# Changing a minibinder against a pyridoxamine 5'-phosphate oxidase N-terminal domain-containing protein

The surface this binder covers combines a helical region, rich in aromatic rings and arginines, with a short loop and neighboring strands. It belongs to a pyridoxamine 5'-phosphate oxidase N-terminal domain-containing protein from the Terrabacteria group.

Target sequence: MHETRQDFSALQKLLDASRSKAGTHLREVFSDELALTAKEIADRLTGVRVLAVATVTAAGEPLVAPVDGIFYRGHVHFGSSPDSVRLRHLSARPSVSAAYVEGEQFAIVVHGRAVRVGLADPMHRGFRDCLVEVYEPRFGPGWIDRAAASATYFRIEPRRMFGSRLPG

Starting minibinder, 63 residues: EKSLYDLVAEEAARRGLTISREQIKDIVFAVMRKNYALFGQALPPPRERLVRLAMREVRKAAR

Modelled complex:
């Protein structure tokens, strides 16, 4: 786990603020007792999770695609190939949303803006090392150097975030 | 659990194919990049299918 105490505190403040701004109906259906804490969200997003990621087209329409998501330092991260429609959308319009839904057990949703994360940048060495940790056991050696040369990574800078157990 | 690299390297050795470690790394990455959801291209196929796809490229590259 890479999150600091400050990361969890910031994430919890975001979750609380997002809930306080939510409409009455949402809060009645997904009550405070069902709300996931920052720690519970981080635990549920451990490793690689396939996210539904929504971007905005030039016409202002939503487009959704499945993408590997990695939760690092309290933020959702994901990669895009140079050929992906998602990269083109986010380069022009950084508005992004992502969702992780596990059956009928829980849902986690984040809305915000995509920010590029350069894997060669020393500032992002921690995230680069996280990618090695989660992918090299699966794919083998030399993966990170090749990924850094050919993929664009993003972090979602969150504006609003929600996590809830689903009523069972 | 063995990595995709290990599975491909072991299969190449089992078949007596001569191929370098760097060639296997390149092939594994190319197959993964094309077929794995990491880059939003498609949902990943089962690992057995990824091995088969990689071995087709190994056979082309091996001497």
């Amino acid at each position: 786990m890479h999150e600091t105490r400050q990361d969890f505190s910031a994430l919890q403040k975001l979750l609380d603020a997002s809930r306080s701004k939510a409409g009455t109906h949402l809060r009645e259906v997904f009550s405070d007792e069902l709300a996931l804490t920052a720690k519970e969200i981080a635990d549920r997003l451990t490793g690689v999770r396939v996210l539904a990621v929504a971007t905005v087209t030039a016409a202002g329409e939503p487009l959704v695609a499945p993408v590997d998501g990695i939760f690092y330092r309290g933020h959702v991260h994901f990669g895009s190939s140079p050929d992906s429609v998602r990269l083109r959308h986010l380069s022009a319009r950084p508005s992004v949303s992502a969702a992780y839904v596990e059956g009928e057990q829980f849902a986690i949703v984040v809305h915000g803006r995509a920010v590029r994360v350069g894997l060669a940048d020393p500032m992002h060495r921690g995230f680069r090392d996280c990618l090695v940790e989660v992918y090299e056991p699966r794919f083998g050696p030399g993966w990170i150097d090749r990924a850094a040369a050919s993929a664009t990574y993003f972090r979602i800078e969150p504006r609003r975030m929600f996590g809830s157990r689903l009523p069972g | 659990e063995k990595s995709l690299y290990d599975l491909v390297a072991e299969e190449a050795a089992r078949r007596g194919l001569t191929i370098s470690r760097e060639q296997i790394k390149d092939i594994v990455f190319a197959v993964m990049r094309k077929n794995y959801a990491l880059f939003g291209q498609a949902l990943p196929p089962p690992r057995e299918r990824l091995v088969r796809l990689a071995m087709r490229e190994v056979r082309k590259a091996a001497r």

All structures and binding effects described here are predicted, not measured. Each candidate is made from, and compared with, the reference, meaning the best design so far. Changes always refer to binder residues.

1. R49K alters a helix 3 arginine that has no lasting contact with the target. Is it good or bad for binding? Prediction: Neither. Lysine also makes no lasting contact, though binder A42 now meets target V50. Keeping the charge at a position outside the interface probably matters little. The reference stays.

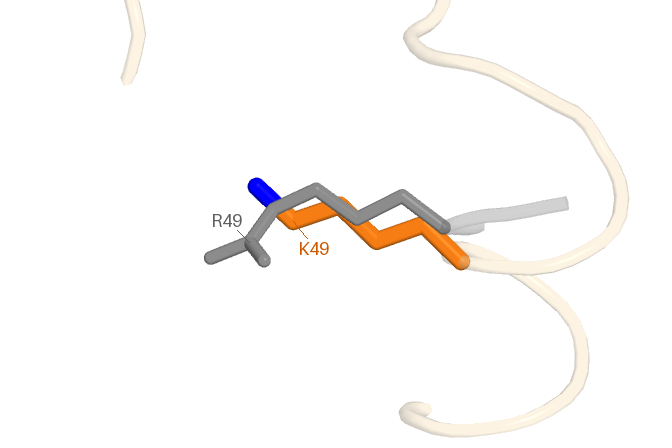
R49K, with the old side chain gray and the new one orange; target residues, blue in close-ups, are too distant to appear here. Here and below, any dashes link polar atoms that lie close in one sampled model; the discussion ignores those that don't recur across predictions.

2. L38P replaces a loop leucine lying against target Y135 and W143. In which direction, if any, does binding move? Prediction: In neither direction. Proline keeps both contacts, and binder F39 gains target W143 and Y153. Its small nonpolar ring seems an adequate substitute, but the change is not kept.

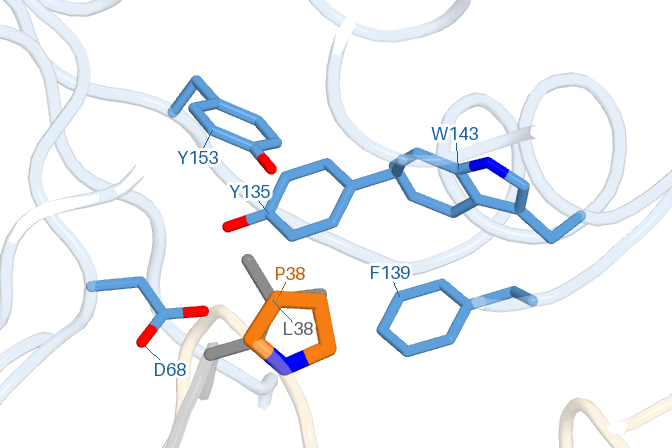
L38P beside target D68, Y135, F139, W143 and Y153.

3. F29Q replaces a helix 2 phenylalanine resting on target W143, R146 and A147. Does it make the binder less effective? Prediction: Yes, far less effective. No reliable bound arrangement emerges, and the change is dropped. A flexible, polar amide probably cannot replace the broad nonpolar face that the ring offers this patch.

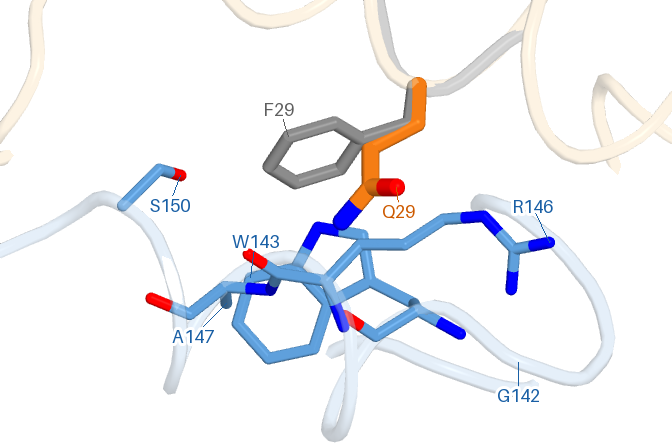
F29Q laid onto the reference pose, with target W143, R146, A147 and S150.

4. L38I returns to the leucine touching target Y135 and W143. Is it neutral for binding? Prediction: Yes, neutral. Isoleucine keeps those partners and adds target D68 and F139, while binder A37 forms a backbone hydrogen bond with target D68. Extra contacts need not bring a net gain, and the reference stands.

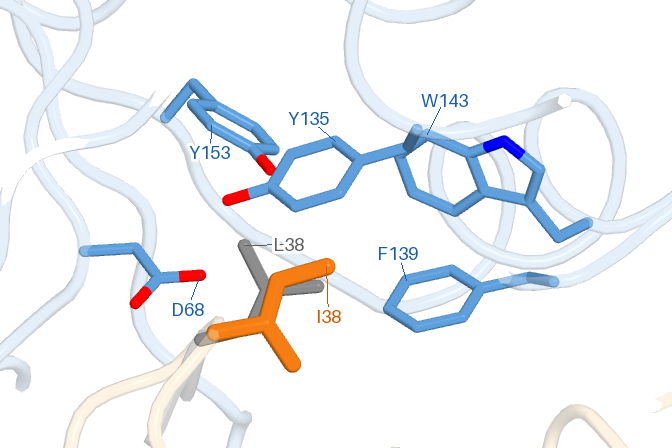
L38I among target D68, Y135, F139, W143 and Y153.

5. F29M+F39N+L43N alters the ring on target W143, R146 and A147, plus two loop residues. Binder F39 touches target S81 and A151 and bonds through its backbone to target R86, while binder L43 has no steady partner. Good or bad for binding? Prediction: Very bad. The candidate cannot be placed confidently and is discarded. Losing two aromatic rings is a plausible cause, but no single change can be blamed.

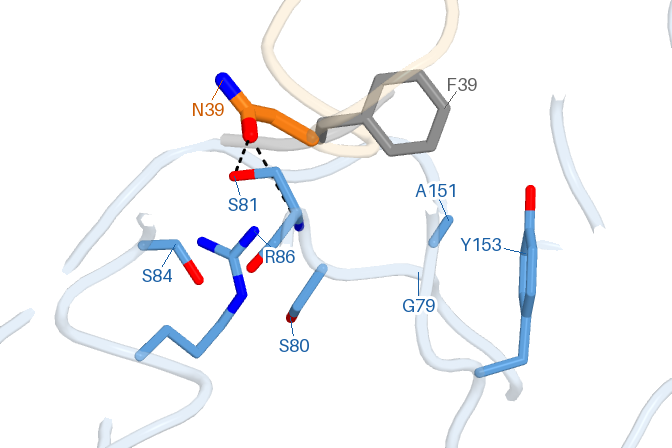
F39N with target S81, R86, A151 and Y153.

6. R21E+M32Y+R49K alters two arginines without steady target contacts and a helix 2 methionine lying on target F139 and W143. Which way, if either, does binding go? Prediction: Sharply upward. Binder Y32 keeps both partners and adds target Y135, and binder V28 reaches target F139. Neither E21 nor K49 engages the target. A ring nestled among rings is an appealing explanation, and R49K alone is neutral, but the effects of M32Y and R21E are not separated. All three changes enter the reference.

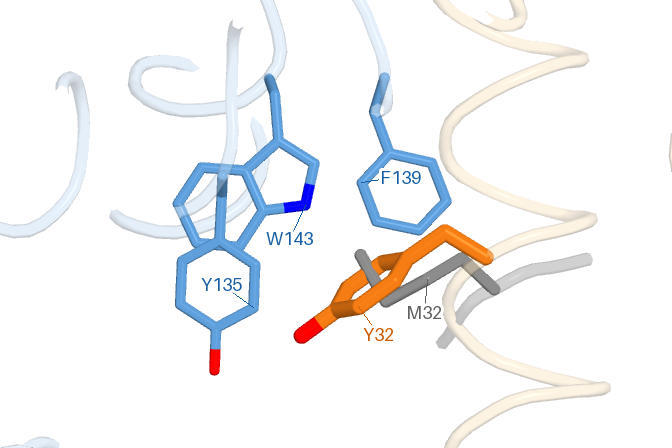
M32Y with target Y135, F139 and W143.

7. L50F enlarges a helix 3 leucine that grazes target R138. Does it leave the binder less effective? Prediction: No, more effective. F50 has no steady target contact, but the binder shifts. Its V28 moves from target F139 to W143, its G40 forms a backbone hydrogen bond with target D68, and its Q41 meets target V50. Binder R47 also loses a close approach to the like-charged target R138. The benefit may therefore be indirect. L50F is carried forward.

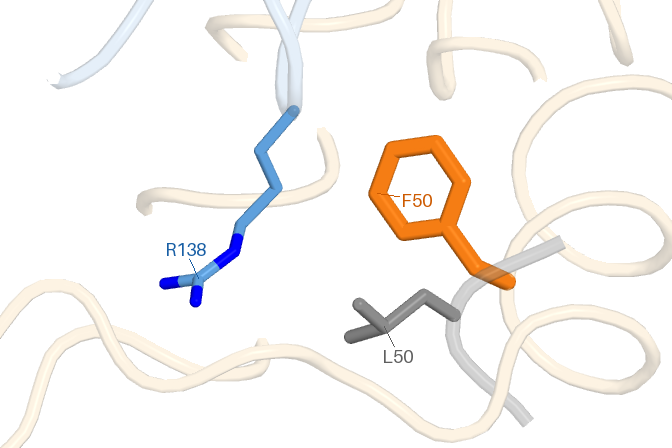
L50F and target R138.

8. K25R replaces a helix 2 lysine lying against target P141 and R146. Is this neutral as far as binding goes? Prediction: No, it is detrimental. Arginine touches the same residues, so the contacts do not explain the loss. Its bulkier charged end may sit less comfortably beside the target's arginine. Lysine stays.

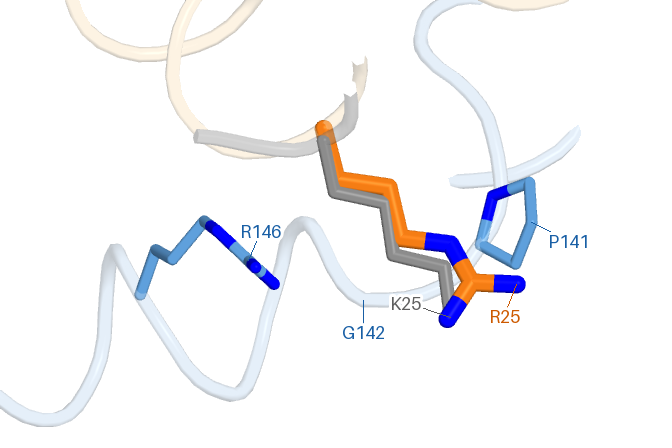
K25R beside target P141, G142 and R146.

9. F39Y adds a hydroxyl to a loop ring that now rests on target P66. Good or bad for binding? Prediction: Neither good nor bad. Tyrosine keeps that contact and its backbone bonds to target R86, while binder Q41 loses target V50. Either ring apparently serves, and the reference is unchanged.

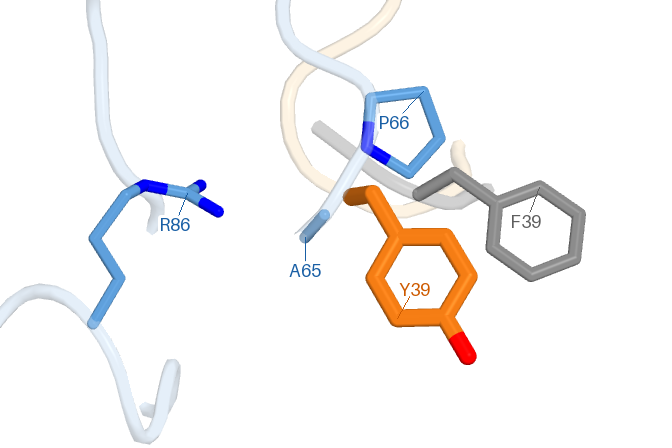
F39Y with target A65, P66 and R86.

10. F29Y+G40A+P44G alters the ring on target W143, R146 and A147, the glycine bonded to the backbone of target D68, and a proline against target R138. In what direction, if any, does binding shift? Prediction: No clear shift. Y29 preserves the ring's packing and hydrogen-bonds to target S150. A40 trades the backbone bond for contact with target P66, and G44 only brushes target R138. Gains and losses may cancel, and none of these changes is kept.

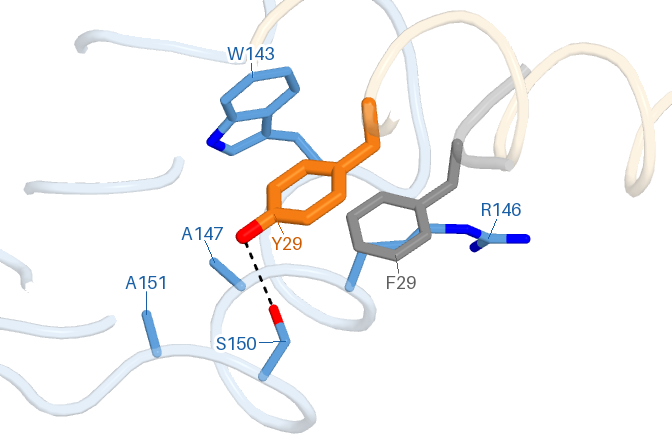
F29Y against target W143, R146, A147 and S150.

11. Q41S shortens a loop glutamine lying across target V50, P66 and V67. Does it render the binder less effective? Prediction: No, about equally effective. Serine gives up that packing and hydrogen-bonds to target D68, which may compensate. The reference keeps glutamine.

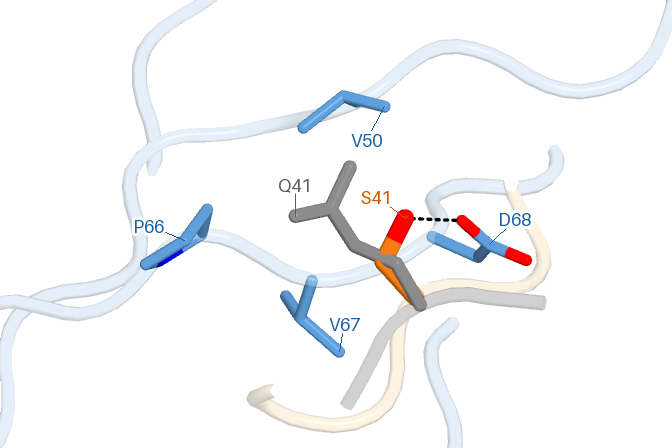
Q41S near target V50, P66, V67 and D68.

12. L4F+E22K+A42V alters three interface residues. L4 bonds to the backbone of target R138 and touches target F139, and E22 forms a salt bridge with target R146. A42 bonds through its backbone to target D68 and R138 and sits against target Y135 and F139. Is the combination neutral? Prediction: No, it is strongly detrimental. F4 retains its contacts, but K22 loses the salt bridge and V42 merely skims target V50. Charge reversal and crowding of the loop could both contribute. The candidate is set aside.

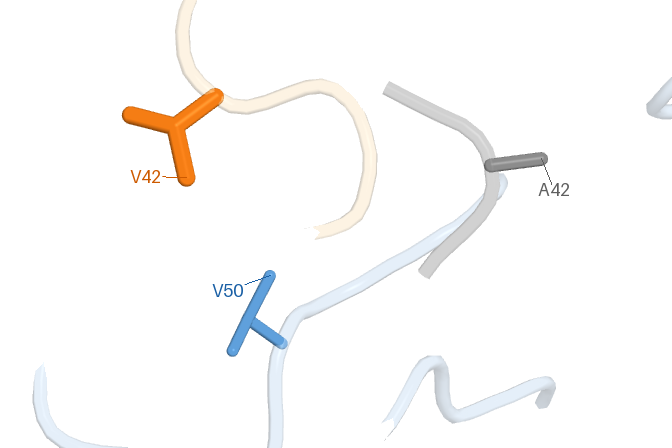
A42V with target V50, the reference binder laid onto the candidate's pose.

13. L43F replaces a loop leucine in glancing contact with target R138. Good or bad for binding? Prediction: Good. Phenylalanine only brushes target R138 and F139, so direct contacts hardly explain the gain. The larger side chain might steady the loop. L43F joins the reference.

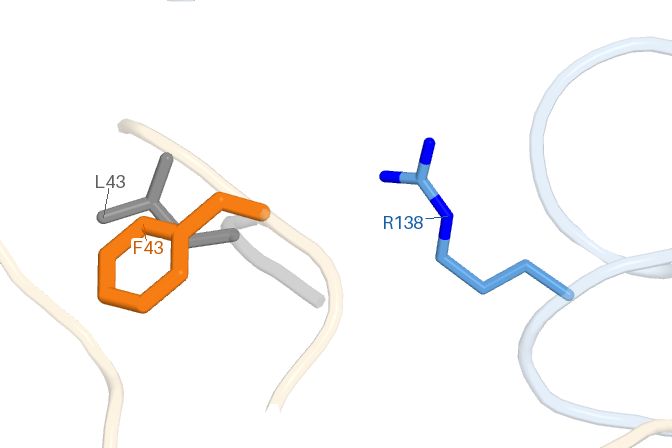
L43F near target R138.

14. S3E+Y5F+K25W alters residues around the target's short loop. S3 touches target F139, Y5 bonds to that residue's backbone and rests on target P141, and K25 lies against target P141 and R146. Which way, if either, does binding move? Prediction: Steeply downward. No dependable pose is found, so the cause is unresolved. An added charge, a lost hydroxyl or a bulky indole could each disturb the fit. The reference holds.

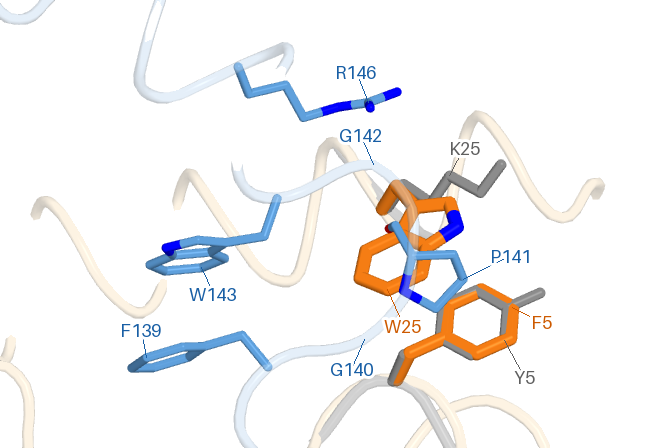
K25W+Y5F laid onto the reference pose, with target F139, P141, W143 and R146.

15. D26I replaces a helix 2 aspartate that forms a salt bridge with target R146. Is the binder less effective for it? Prediction: Yes, much less effective. Isoleucine scarcely reaches that arginine, and binder K25 loses its contact with it too. The likely cost is the missing charge pair, which a hydrocarbon cannot supply. Aspartate stays.

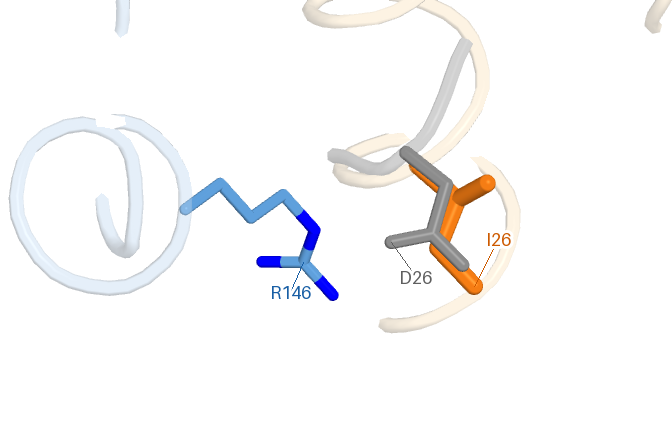
D26I and target R146.

16. V28L lengthens a helix 2 valine seated against target W143. Is the change neutral for binding? Prediction: No, it is highly detrimental. Leucine only grazes target F139 and W143, and the binder shifts. Its S3 leaves target F139, its G40 loses the bond to target D68, and its Q41 leaves target P66. The longer side chain probably does not fit the space, and the change is rejected.

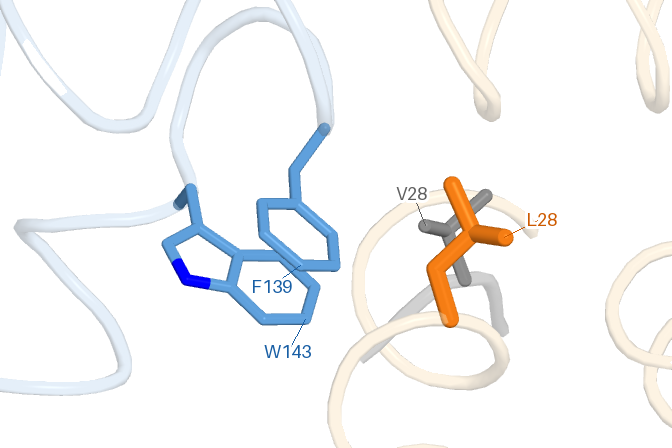
V28L beside target F139 and W143.

The best design overall is candidate 13, which carries R21E+M32Y+L43F+R49K+L50F. It is predicted to bind far better than the starting design, with a confidently modelled interface.

Final sequence: EKSLYDLVAEEAARRGLTISEEQIKDIVFAVYRKNYALFGQAFPPPREKFVRLAMREVRKAAR

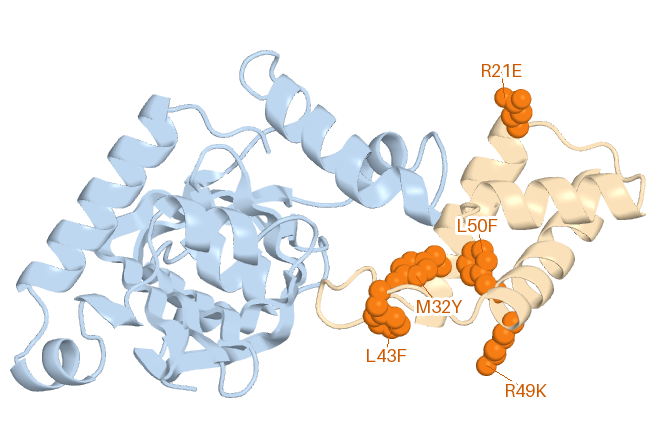
The final complex, with the target pale blue, the binder pale orange and side chains that differ from the start as orange spheres.

The predictions favor a binder whose helix 2 covers target F139 and W143 with a compact valine at 28, an aromatic ring at 29 and probably tyrosine at 32. Beside target R146, they favor aspartate at binder position 26, lysine over arginine at 25 and, less certainly, glutamate at 22. Backbone hydrogen bonds complete the interface, joining binder positions 4 and 5 to target R138 and F139, and binder positions 40 and 42 to target D68.

Phenylalanines at binder positions 43 and 50 are favored despite little direct contact, while 38, 39 and 41 tolerate the single changes tried. The predictions argue against removing the ring at 29, lengthening the side chain at 28 or depriving target R146 of its acidic partners.